# Fitting a minibinder to a bacterial endonuclease domain

The surface this binder covered was mostly helical, with aromatic and aliphatic side chains set among several glutamates. It belonged to a bacterial PD(D/E)XK endonuclease domain-containing protein, and the 67-residue minibinder met it with its second, third and fourth helices. Every structure and outcome here came from computation, not from a lab measurement.

Target sequence: MTRQDTRLESEGAEFLALGQLLIHRILAYKTYTNMPGYDLVAVNPDTHKSARIQVKSRWRTGALGFPIKNLDSDFVVAVFLNRGSKDNKKEILPPKFYIFPIQLIIDAPRSVDWGKVSIKSIPEYECYENNWGLIASFLAEKNA

Starting binder: QSFEEILSELTPEERKEVEDIAKDLIRNEGYKNKRHAKGNAIAGVVYARGRSIKLLRRAVRLAKSFQ

Computed backbone of the complex, before any changes:
């Protein structure tokens, strides 16, 4: 896999997550800055709230975890692309999306070597699959 | 573990926000089940307000049970 292929994977995942936000009627933008910690910003123009969103992705089918080092965001969107495997033994399947408030990632066990989080270690992790309403609700809360 | 128990830990202002947000989720995001929408609304409000993550987890678990 070339350097260009790796960039295609991560960029594709960011556009998929952005697309999902937009079709769920959440105004969002990609950040093309070198600011660390997030790849997208979502906003609610009525409440003036914003959410910093970090996108993490894995290419191979059946991945259930991702490395993460920077925890300075509001949400992590994990995109499991499910694009098969290098040995061609795994199927290509639809991508899966999980929406995690950052505190769940902070609280999760992380591997020593790569800082990998397994989503199975996150309590009730299935509740976050395709839960774009968490971001929508976060943005809809009015400042007290 | 009921929504009434979770709601009792919220202020009246927070409960009003949850009600309004749940209606918006149903109207704008295609939620079919009111309790599913309500649970996700609670989760978003408690997270946005910096309430305990334990309360957020209870809300999403209850929401999932109604989807």
């Amino acid at each position: 896999m070339t350097r260009q292929d790796t960039r295609l994977e991560s960029e594709g995942a960011e556009f998929l997550a952005l697309g999902q936000l937009l079709i769920h009627r959440i105004l969002a933008y990609k950040t093309y800055t070198n600011m660390p910690g997030y790849d997208l910003v979502a906003v609610n123009p009525d409440t003036h709230k914003s959410a910093r969103i970090q996108v993490k992705s894995r290419w191979r089918t059946g991945a259930l975890g991702f490395p993460i080092k920077n925890l300075d965001s509001d949400f992590v969107v994990a995109v499991f692309l499910n694009r098969g495997s290098k040995d061609n033994k795994k199927e290509i399947l639809p991508p899966k999306f999980y929406i995690f408030p950052i505190q769940l990632i902070i609280d999760a066990p992380r591997s020593v070597d790569w800082g990998k989080v397994s989503i199975k270690s996150i309590p009730e992790y299935e509740c976050y699959e395709n839960n774009w309403g968490l971001i929508a609700s976060f943005l809809a809360e009015k400042n007290a | 573990q009921s929504f009434e128990e979770i709601l009792s830990e919220l202020t009246p202002e927070e409960r009003k926000e949850v009600e309004d947000i749940a209606k918006d989720l149903i109207r704008n995001e295609g939620y079919k089940n009111k309790r599913h929408a309500k649970g996700n609304a609670i989760a978003g409000v408690v997270y946005a307000r910096g309430r305990s993550i334990k309360l957020l987890r209870r809300a999403v678990r209850l929401a999932k049970s109604f989807q």

Each step made one or two substitutions in the running best, initially the starting design.

## Helix 3 and the N-terminal side

Step 1 changed E to N at position 17 and Y to F at position 47. Binder E17 had rested against the target's like-charged E141. Y47 had nestled among target D74, F75, P101 and F138, hydrogen bonding to the backbone of D74 and I102. With these substitutions, predicted affinity fell sharply. No reliable bound arrangement emerged. Losing the tyrosine hydroxyl was a plausible cause, though this step could not separate the two changes.

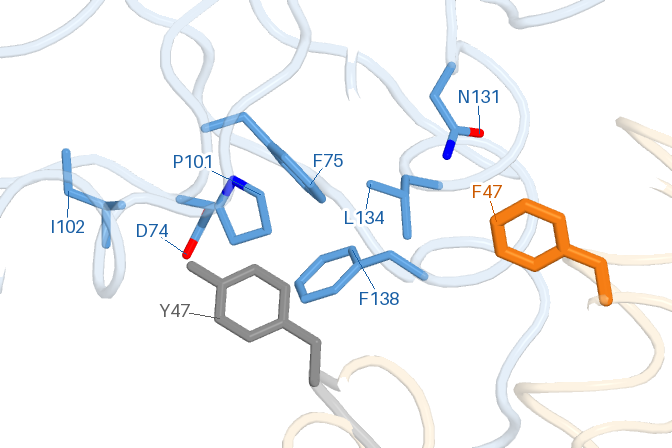
Overlay of Y to F at position 47 near target D74, F75, I102 and F138, with the old side chain gray, the new one orange and target residues blue. Here and below, any dashes link polar atoms that lie close in one sampled model; the text goes by what most predictions agree on, which may be fewer bonds.

Step 2 changed N to E at position 40, where the asparagine had hydrogen bonded to target N131 and made a backbone hydrogen bond with target S137. The variant's computed affinity decreased greatly. Both bonds survived, but binder V45, Y47 and L56 lost touch with target E141, D74 and Y128, respectively. The longer, charged side chain may have kept its local partners at the expense of the wider fit.

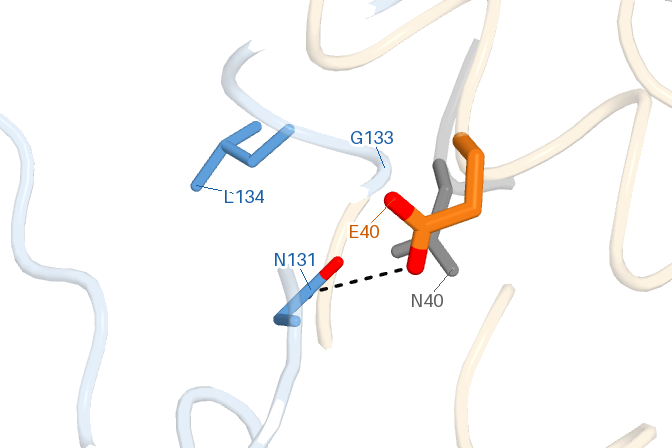
N to E at position 40, beside target N131, G133 and L134.

Step 3 changed Q to M at position 1, a terminal residue with no lasting target contact. Once this was done, the binder was expected to grip about as tightly as the running best. Methionine found no partner either, which probably explained the indifference, and the substitution was not kept.

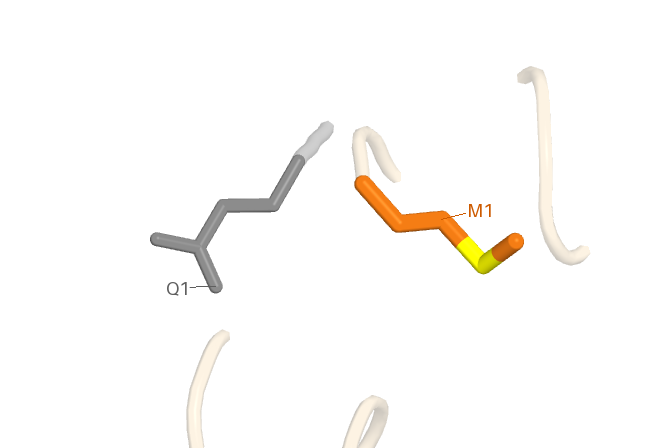
Q to M at position 1, with no target residue close enough to show.

Step 4 changed A to R at position 41, where alanine had just grazed target S137. The variant showed greatly reduced binding in the prediction and could not be placed with confidence. Alanine's light contact may have marked a tight space with no room for arginine.

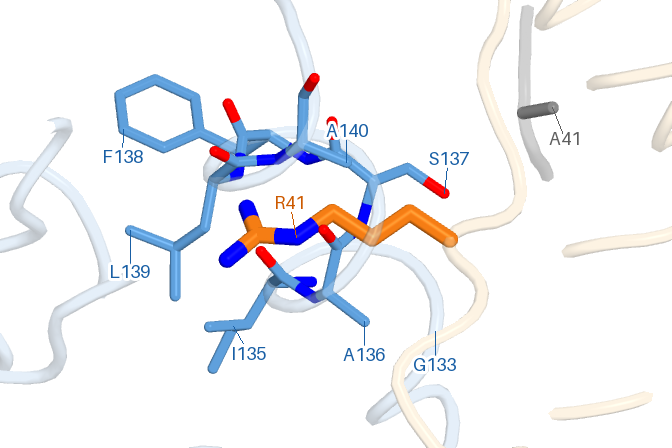
Overlay of A to R at position 41, near target A136, S137 and A140.

Step 5 changed E to S at position 17 and A to Q at position 41, replacing the residues beside target E141 and S137. The result was likely a far poorer binder than the running best, by prediction. Its position on the target was uncertain. Crowding at position 41 would fit the previous step, although the serine could also have contributed.

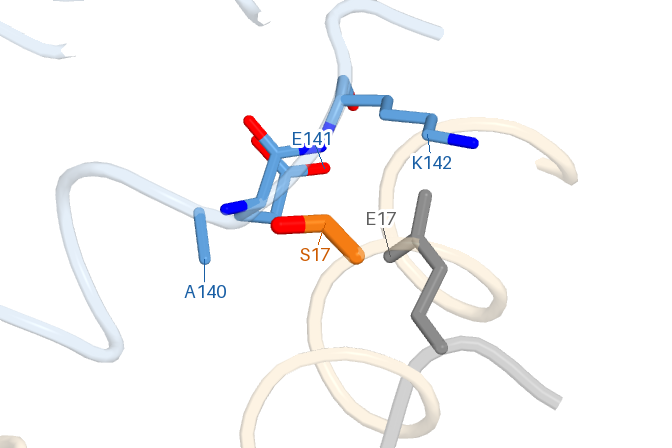
Overlay of E to S at position 17, near target A140, E141 and K142.

Step 6 changed E to N at position 17 and K to P at position 34. Binder E17 had faced target E141, while K34 had no regular partner on the target. Through this pair, modelled affinity rose, and the variant became the running best.

N17 now hydrogen bonded to target E141, and P34 stayed out of contact. Trading charge repulsion for a hydrogen bond could have helped, as could a proline stiffening the start of helix 3, but neither was tested alone. The result also pointed to F47 as the likelier problem in step 1.

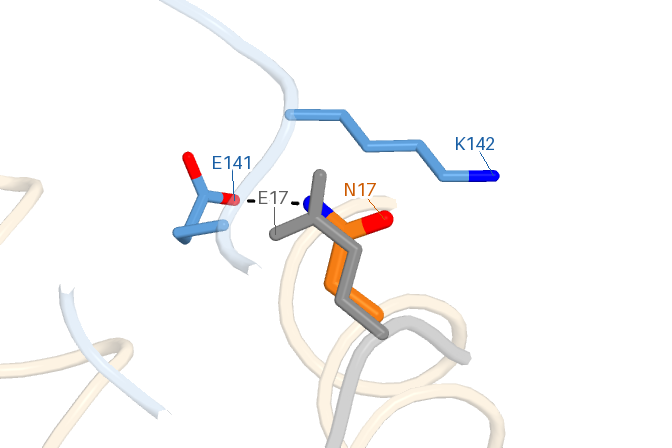
E to N at position 17, beside target E141 and K142.

## Helix 4 and both ends of helix 3

Step 7 changed R to K at position 57, where arginine had lain against target L104 and P123. The variant's predicted affinity decreased steeply, and no dependable complex formed. Lysine preserved the positive charge, so arginine's longer reach or flat guanidinium group probably mattered.

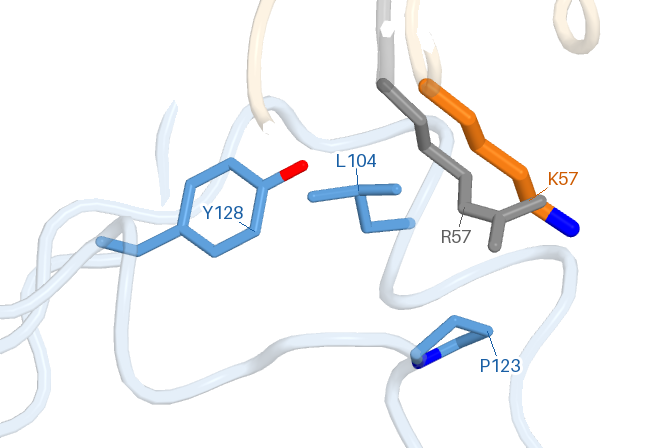
Overlay of R to K at position 57, near target L104, P123 and Y128.

Step 8 changed A to V at position 48, which had sat snugly against target F138 and E141. With valine in place, the binder was expected to hold far more loosely than the running best. It shifted on the target, leaving V48 without a stable contact and breaking the hydrogen bond from binder N40 to target N131. The branched side chain was probably too bulky for alanine's niche.

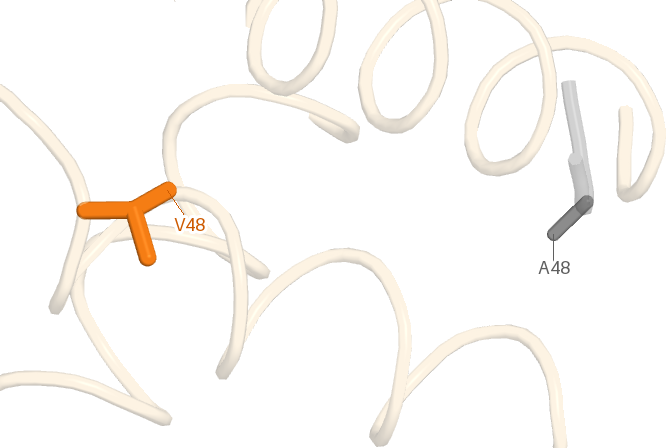
Overlay of A to V at position 48, with no target residue near enough to draw.

Step 9 changed Y to K at position 31, in the loop before helix 3, where tyrosine had brushed target N131 and G133. This variant showed much weaker modelled binding, with no trustworthy placement. Such faint contacts did not explain so large a loss, though the ring may have supported the binder's own loop.

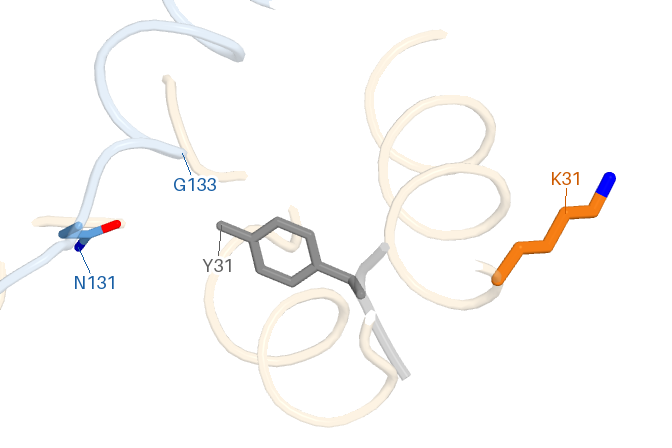
Overlay of Y to K at position 31, near target N131 and G133.

Step 10 changed R to K at position 35, which had made no persistent contact with the target. The prediction was for a likely better binder than the running best, and K35 was carried forward with N17 and P34. Lysine did not engage the target either, so the contacts left this gain unexplained.

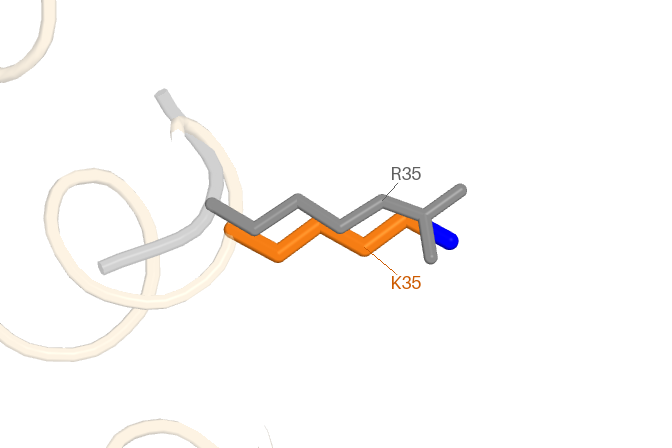
R to K at position 35, with no target residue within drawing range.

## The face of helix 3 and the interface rim

Step 11 changed E to K at position 29 and G to H at position 44. Binder E29 had touched and hydrogen bonded to target H24, while G44 had skimmed target L134, S137 and F138. With the binder modified this way, computed affinity dropped a long way. No convincing complex remained. A histidine ring may not have fitted where glycine had allowed a close approach, but the charge reversal at position 29 was another candidate.

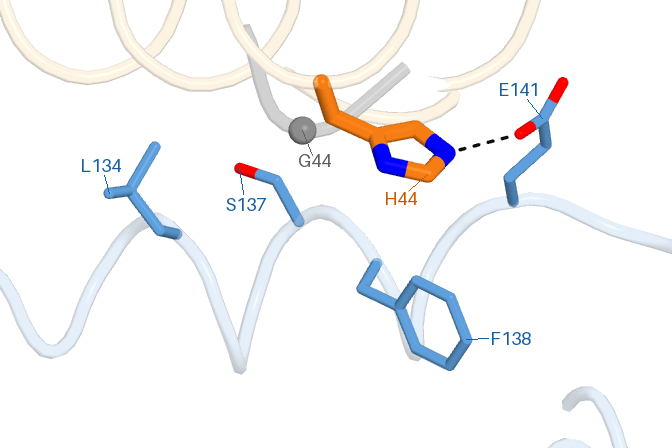
G to H at position 44, beside target L134, S137, F138 and E141.

Step 12 changed A to N at position 41 and K to F at position 64. The alanine had lightly touched target S137, and the lysine had leaned on target C127. The variant's expected affinity decreased markedly, and its binding geometry was unresolved. Every larger residue tried at position 41 had now accompanied a heavy loss, suggesting limited space, although F64 might have shared the blame.

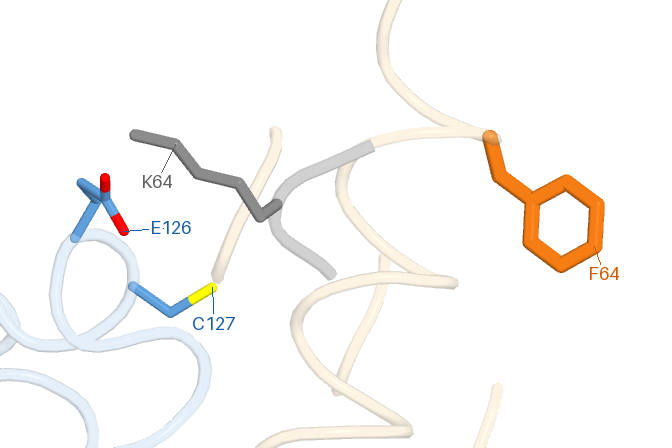
Overlay of K to F at position 64, near target E126 and C127.

Step 13 changed Y to F at position 47 on its own. The tyrosine had combined ring packing with hydrogen bonds to the backbone of target D74 and I102. Once its hydroxyl was removed, the binder was predicted to grip much more loosely than the running best.

The binder moved, F47 had no consistent contact, and N17 lost its hydrogen bond to target E141. Backbone groups covered by an interface generally need polar partners in place of water, which phenylalanine cannot supply. The hydroxyl therefore seemed to anchor the whole arrangement, consistent with step 1.

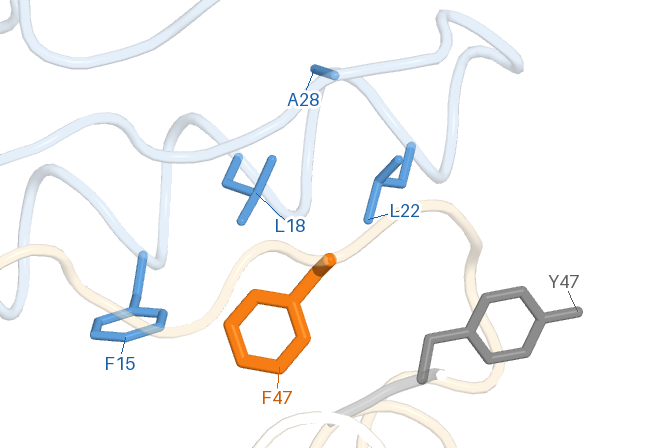
Overlay of Y to F at position 47, with target F15, L18, L22 and A28.

Step 14 changed V to R at position 45, where valine had pressed against target E141. The variant showed severely reduced binding in the model and had no well-defined place on the target. Although arginine can pair with glutamate, this spot apparently suited compact packing better than a long, charged side chain.

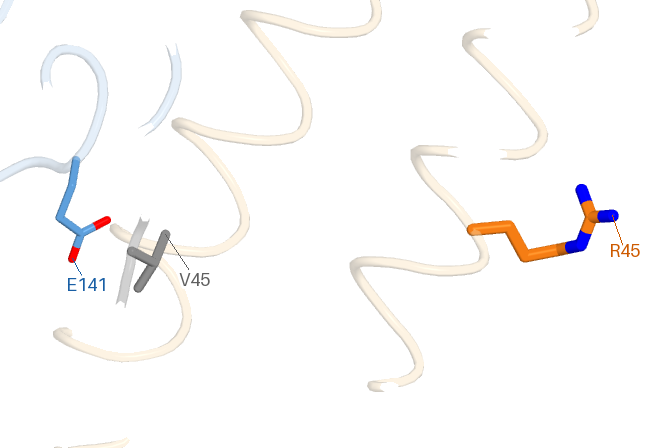
Overlay of V to R at position 45, near target E141.

Step 15 changed A to I at position 43, which had only a glancing contact with target L134. As computed, this was likely a much poorer binder than the running best. No secure fit was found. The extra bulk may have pushed helix 3 off the target or disturbed the binder's own packing.

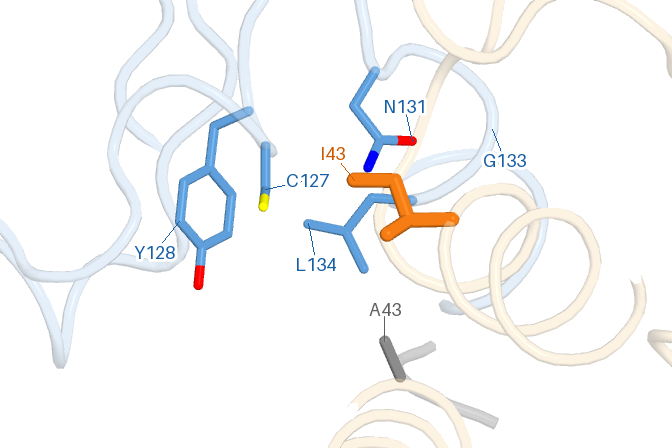
Overlay of A to I at position 43, near target Y128, N131 and L134.

Step 16 changed E to L at position 29, replacing the glutamate that had hydrogen bonded to target H24. Through this substitution, predicted affinity rose, and the leucine was kept. L29 gave up the hydrogen bond but lay against target H24, W132 and A136, while binder Y31 settled onto target G133. This largely nonpolar patch probably rewarded hydrophobic packing more than it had the polar bond.

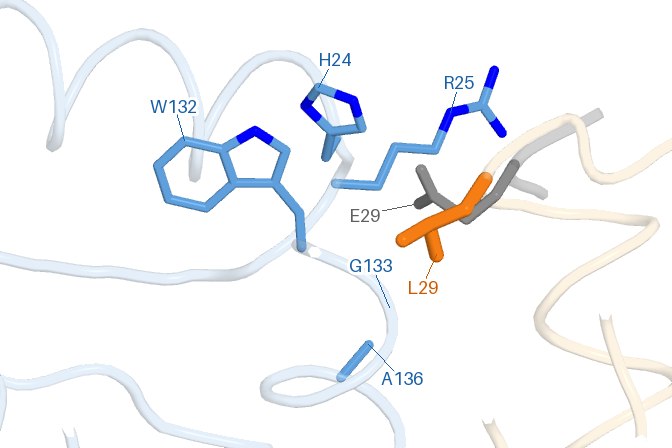
E to L at position 29, beside target H24, W132 and A136.

## What this target wants from a binder

The best design came from step 16 and differed from the start at N17, L29, P34 and K35. It was predicted to bind far better than the starting design, with a confidently modelled interface.

Final binder: QSFEEILSELTPEERKNVEDIAKDLIRNLGYKNPKHAKGNAIAGVVYARGRSIKLLRRAVRLAKSFQ

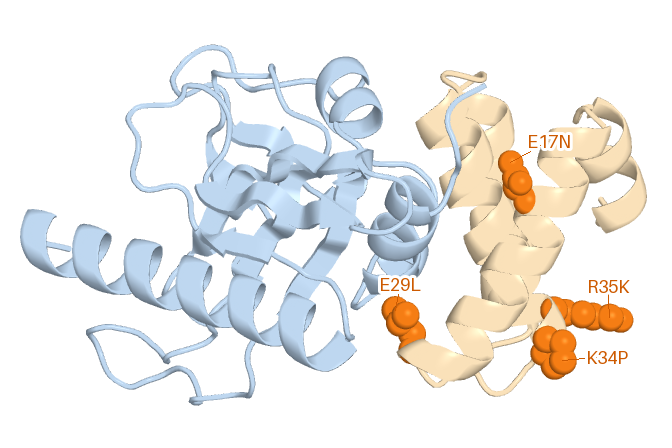
The whole final complex, with the target pale blue, the binder pale orange and side chains that differ from the start as orange spheres.

The predictions favored a close-fitting helix 3, with tyrosine at position 47 to bond to the target backbone and asparagine rather than glutamate at 40, facing target N131. Around them, small residues did best: alanine at 41, 43 and 48, valine at 45 and possibly glycine at 44, which was only changed in a pair.

Along helix 2, they favored hydrophobic leucine at 29 and, less certainly, neutral asparagine at 17 opposite target E141, which already formed a salt bridge with binder R49. On helix 4, arginine was preferred at 57, where it finally paired with target E124. Binder I53, L56 and V60 supplied nonpolar packing there but were never varied.

The changes to avoid, by these predictions, were adding bulk where helix 3 approached the target, removing the hydroxyl of Y47, and putting lysine in place of Y31 or R57.